# Antibody Fv designs against an alpha-amylase/branching enzyme domain

The target was an alpha-amylase/branching enzyme C-terminal all-beta domain-containing protein from Bacteroidota, possibly just one domain of it.

Target sequence: MDEANKTIAFERNHLIFVFNFHPSNSIPGYKFPVPRSGAYRLILNSDDLAFGGHGRIDPNTTYISKNDGSGNKLSIYNTNRTAQVFERMV

Starting Fv, numbered sequentially along each chain: VH: QVQLVQSGSEVKKPGASVKVSCKASGYRFSIHTISWVRQAPGQGLEWMGWILAVFGMKKYGNNLQGRVTVTTDTSTATAYMEVRSLTSDDTAVYYCARSSPYDGPLSFDVWGQGTLVTVSS VL: DVVMTQSPLSLPVTLGQPASISCRSSQSLVYFDGNNLLNWFQQRPGQSPRRLIYKASNRASGVPDRFSGSGSGTTFTLKISRVEAEDVGIYYCMQNLQTPLTFGQGTKVEIK

Modelled complex:
Amino acid sequence: MDEANKTIAFERNHLIFVFNFHPSNSIPGYKFPVPRSGAYRLILNSDDLAFGGHGRIDPNTTYISKNDGSGNKLSIYNTNRTAQVFERMV
Amino acid sequence: QVQLVQSGSEVKKPGASVKVSCKASGYRFSIHTISWVRQAPGQGLEWMGWILAVFGMKKYGNNLQGRVTVTTDTSTATAYMEVRSLTSDDTAVYYCARSSPYDGPLSFDVWGQGTLVTVSS
Amino acid sequence: DVVMTQSPLSLPVTLGQPASISCRSSQSLVYFDGNNLLNWFQQRPGQSPRRLIYKASNRASGVPDRFSGSGSGTTFTLKISRVEAEDVGIYYCMQNLQTPLTFGQGTKVEIK
Repeated sequence: MDEANKTIAFERNHLIFVFNFHPSNSIPGYKFPVPRSGAYRLILNSDDLAFGGHGRIDPNTTYISKNDGSGNKLSIYNTNRTAQVFERMV
Repeated sequence: QVQLVQSGSEVKKPGASVKVSCKASGYRFSIHTISWVRQAPGQGLEWMGWILAVFGMKKYGNNLQGRVTVTTDTSTATAYMEVRSLTSDDTAVYYCARSSPYDGPLSFDVWGQGTLVTVSS
Repeated sequence: DVVMTQSPLSLPVTLGQPASISCRSSQSLVYFDGNNLLNWFQQRPGQSPRRLIYKASNRASGVPDRFSGSGSGTTFTLKISRVEAEDVGIYYCMQNLQTPLTFGQGTKVEIK
């Protein structure tokens, strides 16, 4: 958990959960570790207009993990006051 | 089998509160959203809000903000909706409905059986 | 708010004949992925709603193939190719593009 930015990222049951609880700070290019390399898709996004968000994230984006020498990472736009859930494709 | 089973009907006086439960089974409660939808007698459907069980993120419908509270208990896979300061206009059947993350946002793929709340003096 | 307008509000039908229900939205329901975020629900007398169609044209699991959805943008149609007695009830369209989620007024289908 990043306490200053009020963010948490974790894996449960093969899904990746990313939360930003900060009232105002969104983090472009937010990097976090994932357990397996590959492509990931966004399956739930509370920033979607249907959930009352601001629609800041393209739901068609495919997220490809990159190994930065310390493990596989994803990079996302971690919007404020939202939940995002990712699923590995394949 | 996916099921949403709601608590039984209630009769309330104006000014009281009601809390309706919605017990989920047969799926992973934490990644599906639960919405609440109400239907006054002889009337259409009105969306009241959604909740995501993980960390309790939620939003309410615009005209119900302030009187409605939605919550979840992940240990029992149960969603709750409370309506405070009831008036006769709140007499309705209250439904819970879940939404699969794979069918687009908030598409209400499974519905509870409904809970009739009657508000009379 | 996105206003959803259904027509007709009452639809008497003959068993075995086709039926068609229209739904119009006050703004486009096209999502970023090109899908139209429009759903159809059936509510039989005394029952909870049941999802028939999601994303304008996708039939939900267990829904008979006599039900089909079509349309895009602001105009959508639910068709029943051959009405059966069990199809009596009220049909609602709903948009799930943005909050607040909104339903049409309903179309009551009944046998002549």

All structures and binding outcomes here were computed, and none was measured.

## The target's Leu49–Phe51 helix

Heavy-chain P105G with light-chain N96L was predicted to diminish binding, so the starting Fv remained the parent sequence. Heavy-chain Pro105 had rested against the target's Ala50 and Phe51, whereas glycine only grazed target Asp48, and the pose shifted. Light-chain position 96 stayed marginal. Losing proline's rigid, nonpolar ring was a plausible cause.

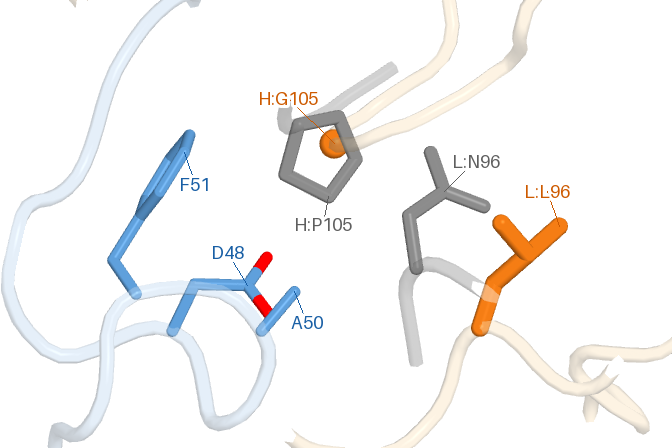
Heavy-chain P105G and light-chain N96L near target Asp48, Ala50 and Phe51, with old side chains gray, new ones orange and target residues blue. The close-ups each come from a single predicted structure, whose polar contacts are dashed; a bond that most other predictions lack is treated as absent in the text.

Heavy-chain R28Q with light-chain T99A was expected to help, and this design became the parent sequence. Heavy-chain Gln28 settled against target Asn13, which arginine had only brushed. Light-chain Ala99 gave up threonine's hydrogen bonds to the target's Ala50 and Gly52 but kept the backbone-to-backbone bond with Leu49, which needs no particular side chain. Neither edit could be credited alone.

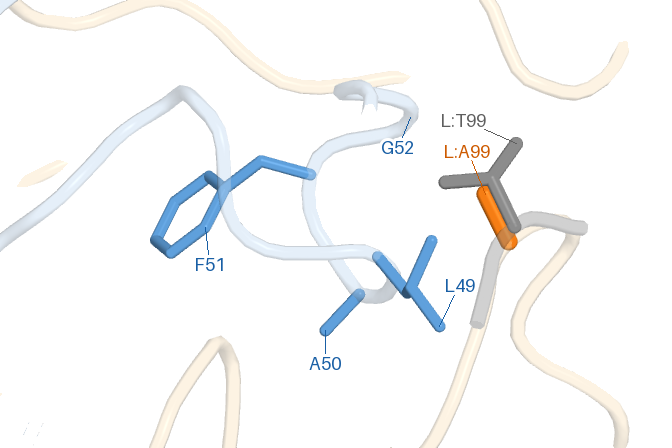
Light-chain T99A beside target Leu49, Ala50, Phe51 and Gly52.

Heavy-chain Y102F and L106K with light-chain Y31F were predicted to diminish binding sharply and were dropped. No reliable pose emerged. Both tyrosines lost their hydroxyls, after heavy-chain Tyr102 had hydrogen-bonded to target Glu87 and light-chain Tyr31 to target Asp48. Lysine also put a charge where leucine had met the target's Phe51, a potentially costly burial.

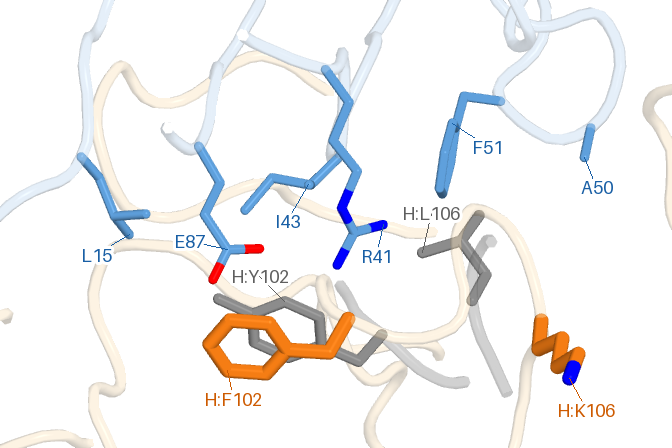
Heavy-chain Y102F and L106K among target Arg41, Ile43, Ala50, Phe51 and Glu87.

## CDR-H2 and the target's strands

Heavy-chain F55M and Y102V with light-chain L97M were expected to leave binding about the same, and the parent sequence stayed. Heavy-chain Met55 retained the target's Phe10, Phe19 and Phe21 but lost Ile8, while light-chain Met97 kept the backbone bond to target Ala50. Heavy-chain Val102 lost tyrosine's hold on target Ile43 and Glu87, so that hold appeared dispensable in this combination.

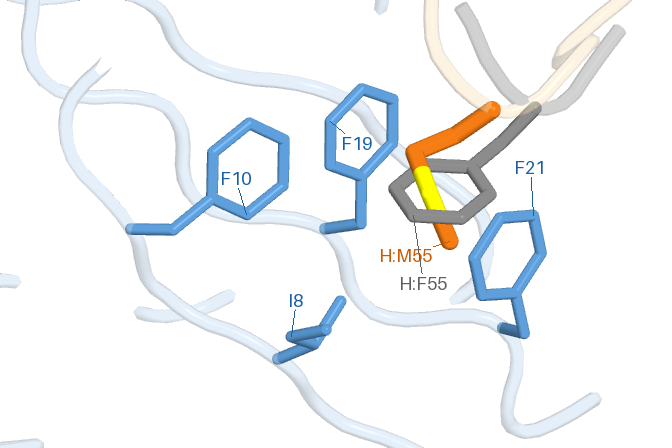
Heavy-chain F55M beside target Ile8, Phe10, Phe19 and Phe21.

The design with heavy-chain L52P and K59L and light-chain L97A was expected to be a much weaker binder and was discarded. It could not be placed with confidence. Heavy-chain Leu52 had covered target Phe19 and Leu44, and heavy-chain Lys59 had hydrogen-bonded to the backbone of target Gly52. Leucine's side chain cannot make that bond, and proline may have distorted CDR-H2.

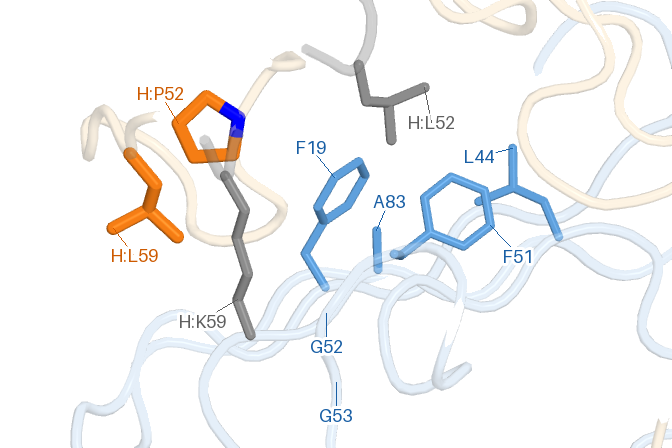
Heavy-chain L52P and K59L, overlaid on the parent sequence's pose, near target Phe19, Leu44 and Gly52.

## The loops around target Asp48 and Leu44

Heavy-chain G104R with light-chain D33S was predicted to boost binding, and both edits entered the parent sequence. Where glycine had made no lasting contact, heavy-chain Arg104 formed a salt bridge with target Asp48. Light-chain Ser33 hydrogen-bonded to target Asn60, which aspartate had only skimmed. Adding positive charge and removing negative charge probably suited a target surface bearing Asp48 and Asp58.

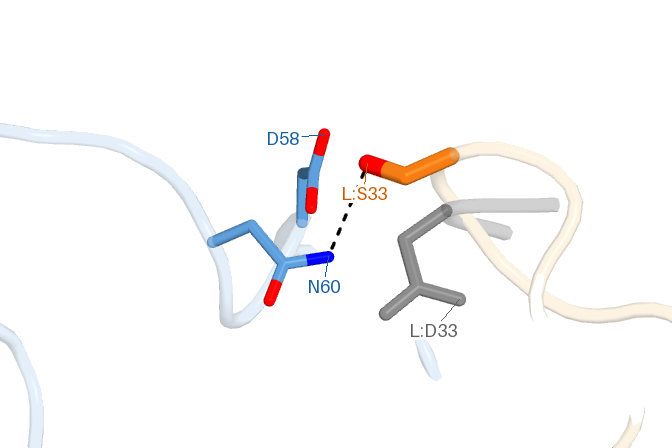
Light-chain D33S near target Asp58 and Asn60, with the old binder overlaid on the new pose.

Heavy-chain Q28R and P105V were expected to hurt and were not kept. The restored Arg28 only brushed the target, and Val105 lost proline's contact with target Phe51. Heavy-chain Arg104 also left target Asp48 and approached the like-charged Arg41, suggesting that the proline had helped orient CDR-H3.

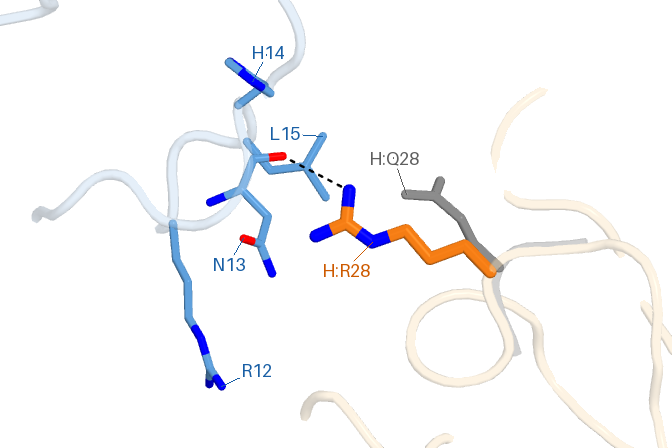
Heavy-chain Q28R near target Arg12, Asn13, His14 and Leu15.

Heavy-chain P101Y with L106N was predicted to diminish binding, leaving the parent sequence unchanged. Tyr101 kept target Ile43 and gained a hydrogen bond to Glu87, but lost proline's contact with Leu44. Polar Asn106 hardly reached target Ala50, where leucine had covered both Ala50 and Phe51. The new bond apparently did not repay the lost nonpolar contact.

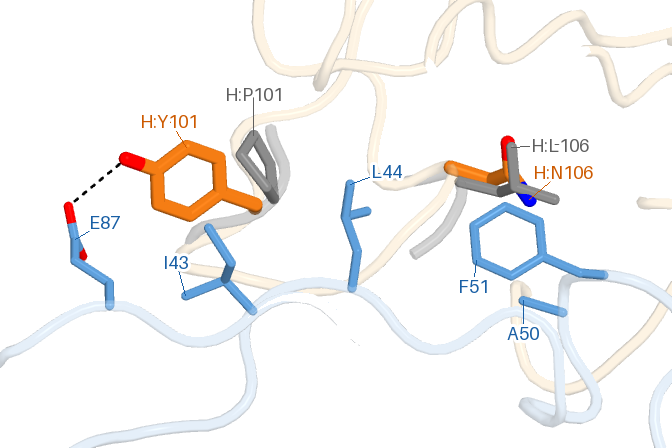
Heavy-chain P101Y and L106N near target Ile43, Leu44, Ala50, Phe51 and Glu87.

Heavy-chain F55L, D103G and L106M gave what was expected to be a stronger binder, which became the parent sequence. Leu55 kept the target's Phe19, Ala83 and Val85, releasing Leu44, Ser46 and Gln84 while reaching Phe17. Met106 stayed against target Phe51. Position 103 made no stable contact before or after, so any benefit there was presumably indirect, through charge or loop flexibility. The contacts did not single out a cause.

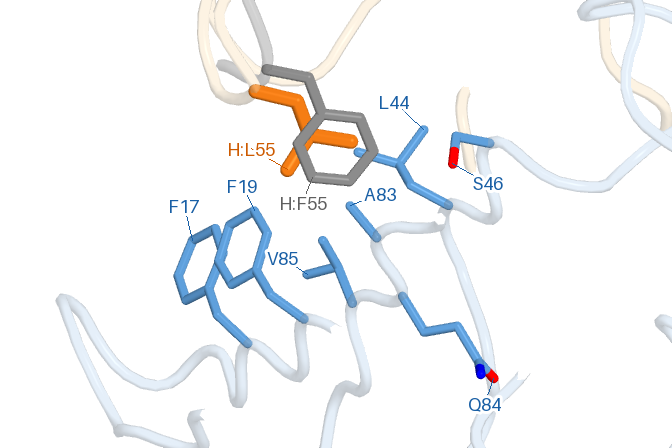
Heavy-chain F55L among target Phe17, Phe19, Leu44, Ala83 and Val85.

## From the target's Pro59 loop to its sheet

Heavy-chain W50R and Y102L with light-chain F32Y were expected to hurt severely and were set aside. No dependable pose resulted. Heavy-chain Trp50 had lain against target Phe51, heavy-chain Tyr102 against target Arg41, Ile43 and Glu87, and light-chain Phe32 along target Ile57–Pro59. Since valine had earlier been tolerated at heavy-chain 102, the charge replacing tryptophan was a reasonable suspect, though unproven.

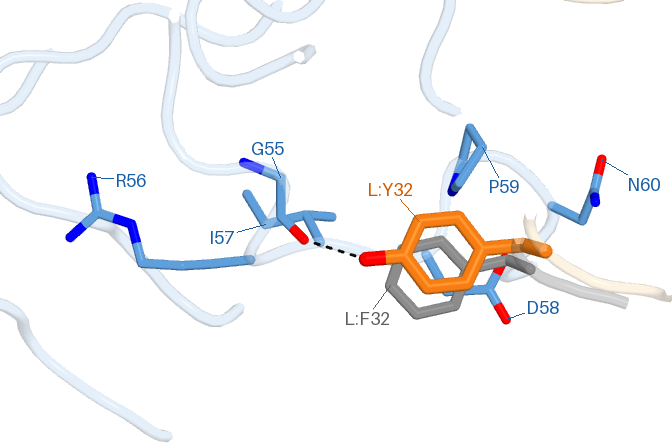
Light-chain F32Y beside the target loop from Gly55 to Asn60.

Heavy-chain P105W with M106I was predicted to diminish binding greatly, and neither edit was retained. Ile106 still met target Phe51, but Trp105 left it for target Pro59. Like glycine and valine, tryptophan failed to reproduce proline's contact, which suggested that shape mattered more there than size.

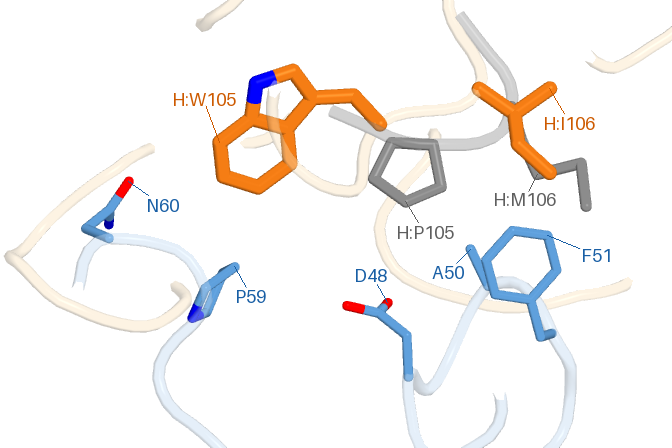
Heavy-chain P105W and M106I near target Asp48, Ala50, Phe51 and Pro59.

With heavy-chain I31L and P101M, the design was expected to be a weaker binder, so the parent sequence stood. Leu31 made firmer contact with target Leu15 than isoleucine had. However, Met101 kept target Ile43 while losing Leu44, as tyrosine had done, and heavy-chain Leu55 lost target Val85. Proline's compact ring seemed the better fit.

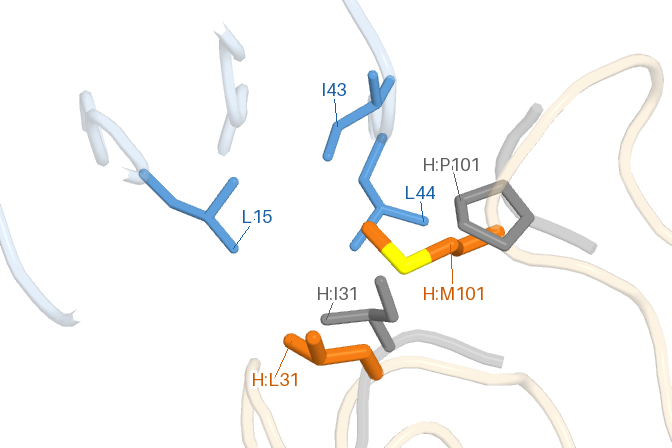
Heavy-chain P101M and I31L near target Leu15, Ile43 and Leu44.

Heavy-chain V54Y with light-chain S33F and N35L was expected to hurt badly and was rejected. The complex had no trustworthy pose. Heavy-chain Val54 had sat against target Phe17, where tyrosine may have been too bulky. On the light chain, Phe33 could not supply serine's hydrogen bond to target Asn60, and Leu35 replaced another polar neighbour of that residue.

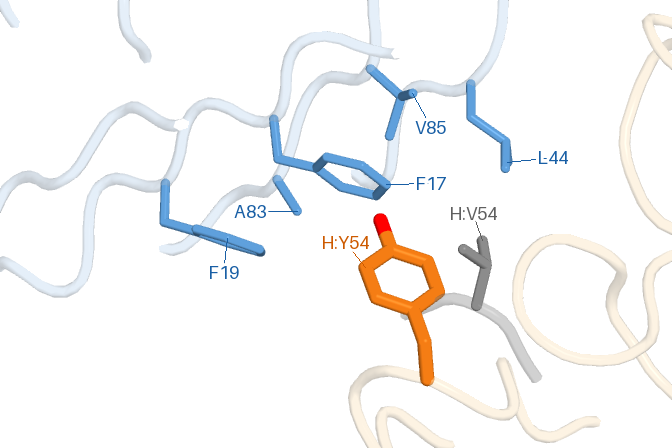
Heavy-chain V54Y near target Phe17, Phe19, Leu44, Ala83 and Val85.

Heavy-chain L52G and Y102R were predicted to diminish binding steeply and were not carried forward. Gly52 lost leucine's contact with target Leu44, as did the unedited heavy-chain Pro101. Arg102 traded tyrosine's hydrogen bond for a salt bridge with target Glu87, but lost Ile43 and sat close to the positive Arg41. Repulsion and lost packing could both have outweighed the bridge.

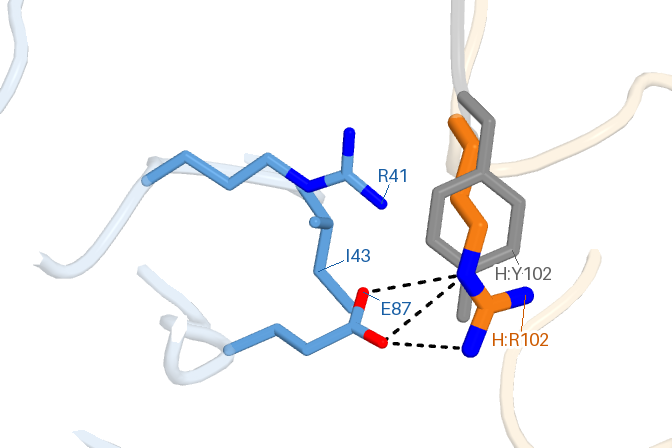
Heavy-chain Y102R beside target Arg41, Ile43 and Glu87.

Light-chain F32E and S33D were expected to hurt, and the parent sequence was retained. Glu32 only skimmed the target's Ile57–Pro59 stretch, which phenylalanine had covered, and light-chain Tyr31 lost target Asp48 and Leu49. Asp33 still hydrogen-bonded to target Asn60, so the likelier costs were lost packing and added negative charge near target Asp58.

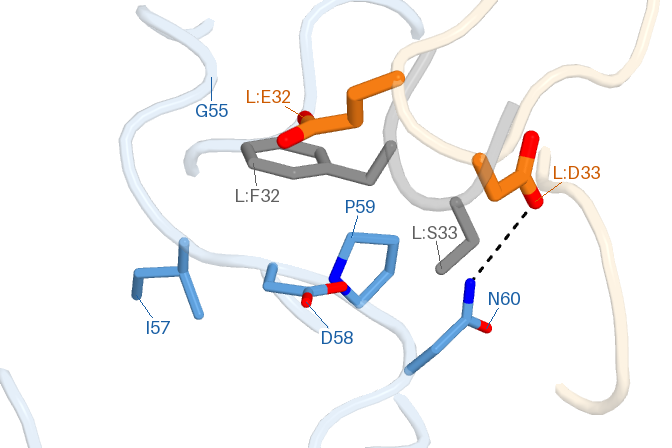
Light-chain F32E and S33D near target Gly55, Ile57, Asp58, Pro59 and Asn60.

## The interface as a whole

The best design carried heavy-chain R28Q, F55L, D103G, G104R and L106M with light-chain D33S and T99A. It had a confidently modelled interface and was expected to be a much stronger binder than the starting Fv.

Its sequence was: VH: QVQLVQSGSEVKKPGASVKVSCKASGYQFSIHTISWVRQAPGQGLEWMGWILAVLGMKKYGNNLQGRVTVTTDTSTATAYMEVRSLTSDDTAVYYCARSSPYGRPMSFDVWGQGTLVTVSS VL: DVVMTQSPLSLPVTLGQPASISCRSSQSLVYFSGNNLLNWFQQRPGQSPRRLIYKASNRASGVPDRFSGSGSGTTFTLKISRVEAEDVGIYYCMQNLQAPLTFGQGTKVEIK

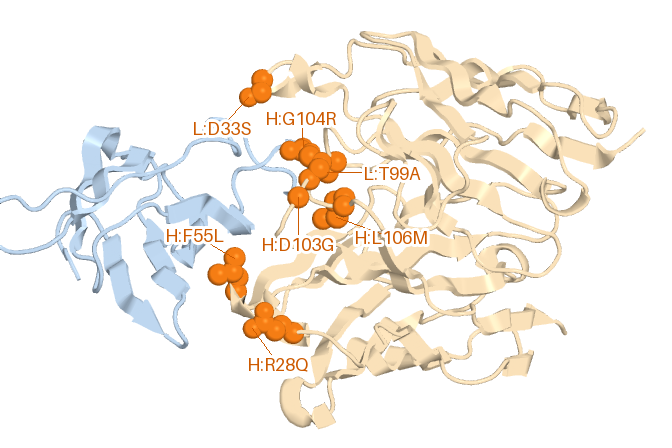
The final complex, with the target pale blue, the binder pale orange and side chains differing from the start as orange spheres.

Although edits were always tested in groups, the predictions favored nonpolar cover for the target's hydrophobic surface. Heavy-chain Trp50, Pro105 and Met106 surrounded target Phe51, and heavy-chain Leu52 and Pro101 met target Leu44. Modestly sized heavy-chain Val54 and Leu55 covered the strands around target Phe17. Heavy-chain Tyr102 paired with target Glu87, though valine was tolerated in one combination.

Around the target's acidic loops, the predictions favored positive heavy-chain Arg104 opposite Asp48, aromatic light-chain Tyr31 and Phe32 against Pro59, and small, neutral light-chain Ser33 beside Asn60. Light-chain positions 97 and 99 held the target's helix through backbone bonds, and heavy-chain Lys59 bonded to target Gly52.

The predictions disfavored designs that replaced heavy-chain Leu52, Pro101 or Pro105, put charged or polar side chains against target Phe51, brought arginine close to target Arg41, or added acids near target Asp58.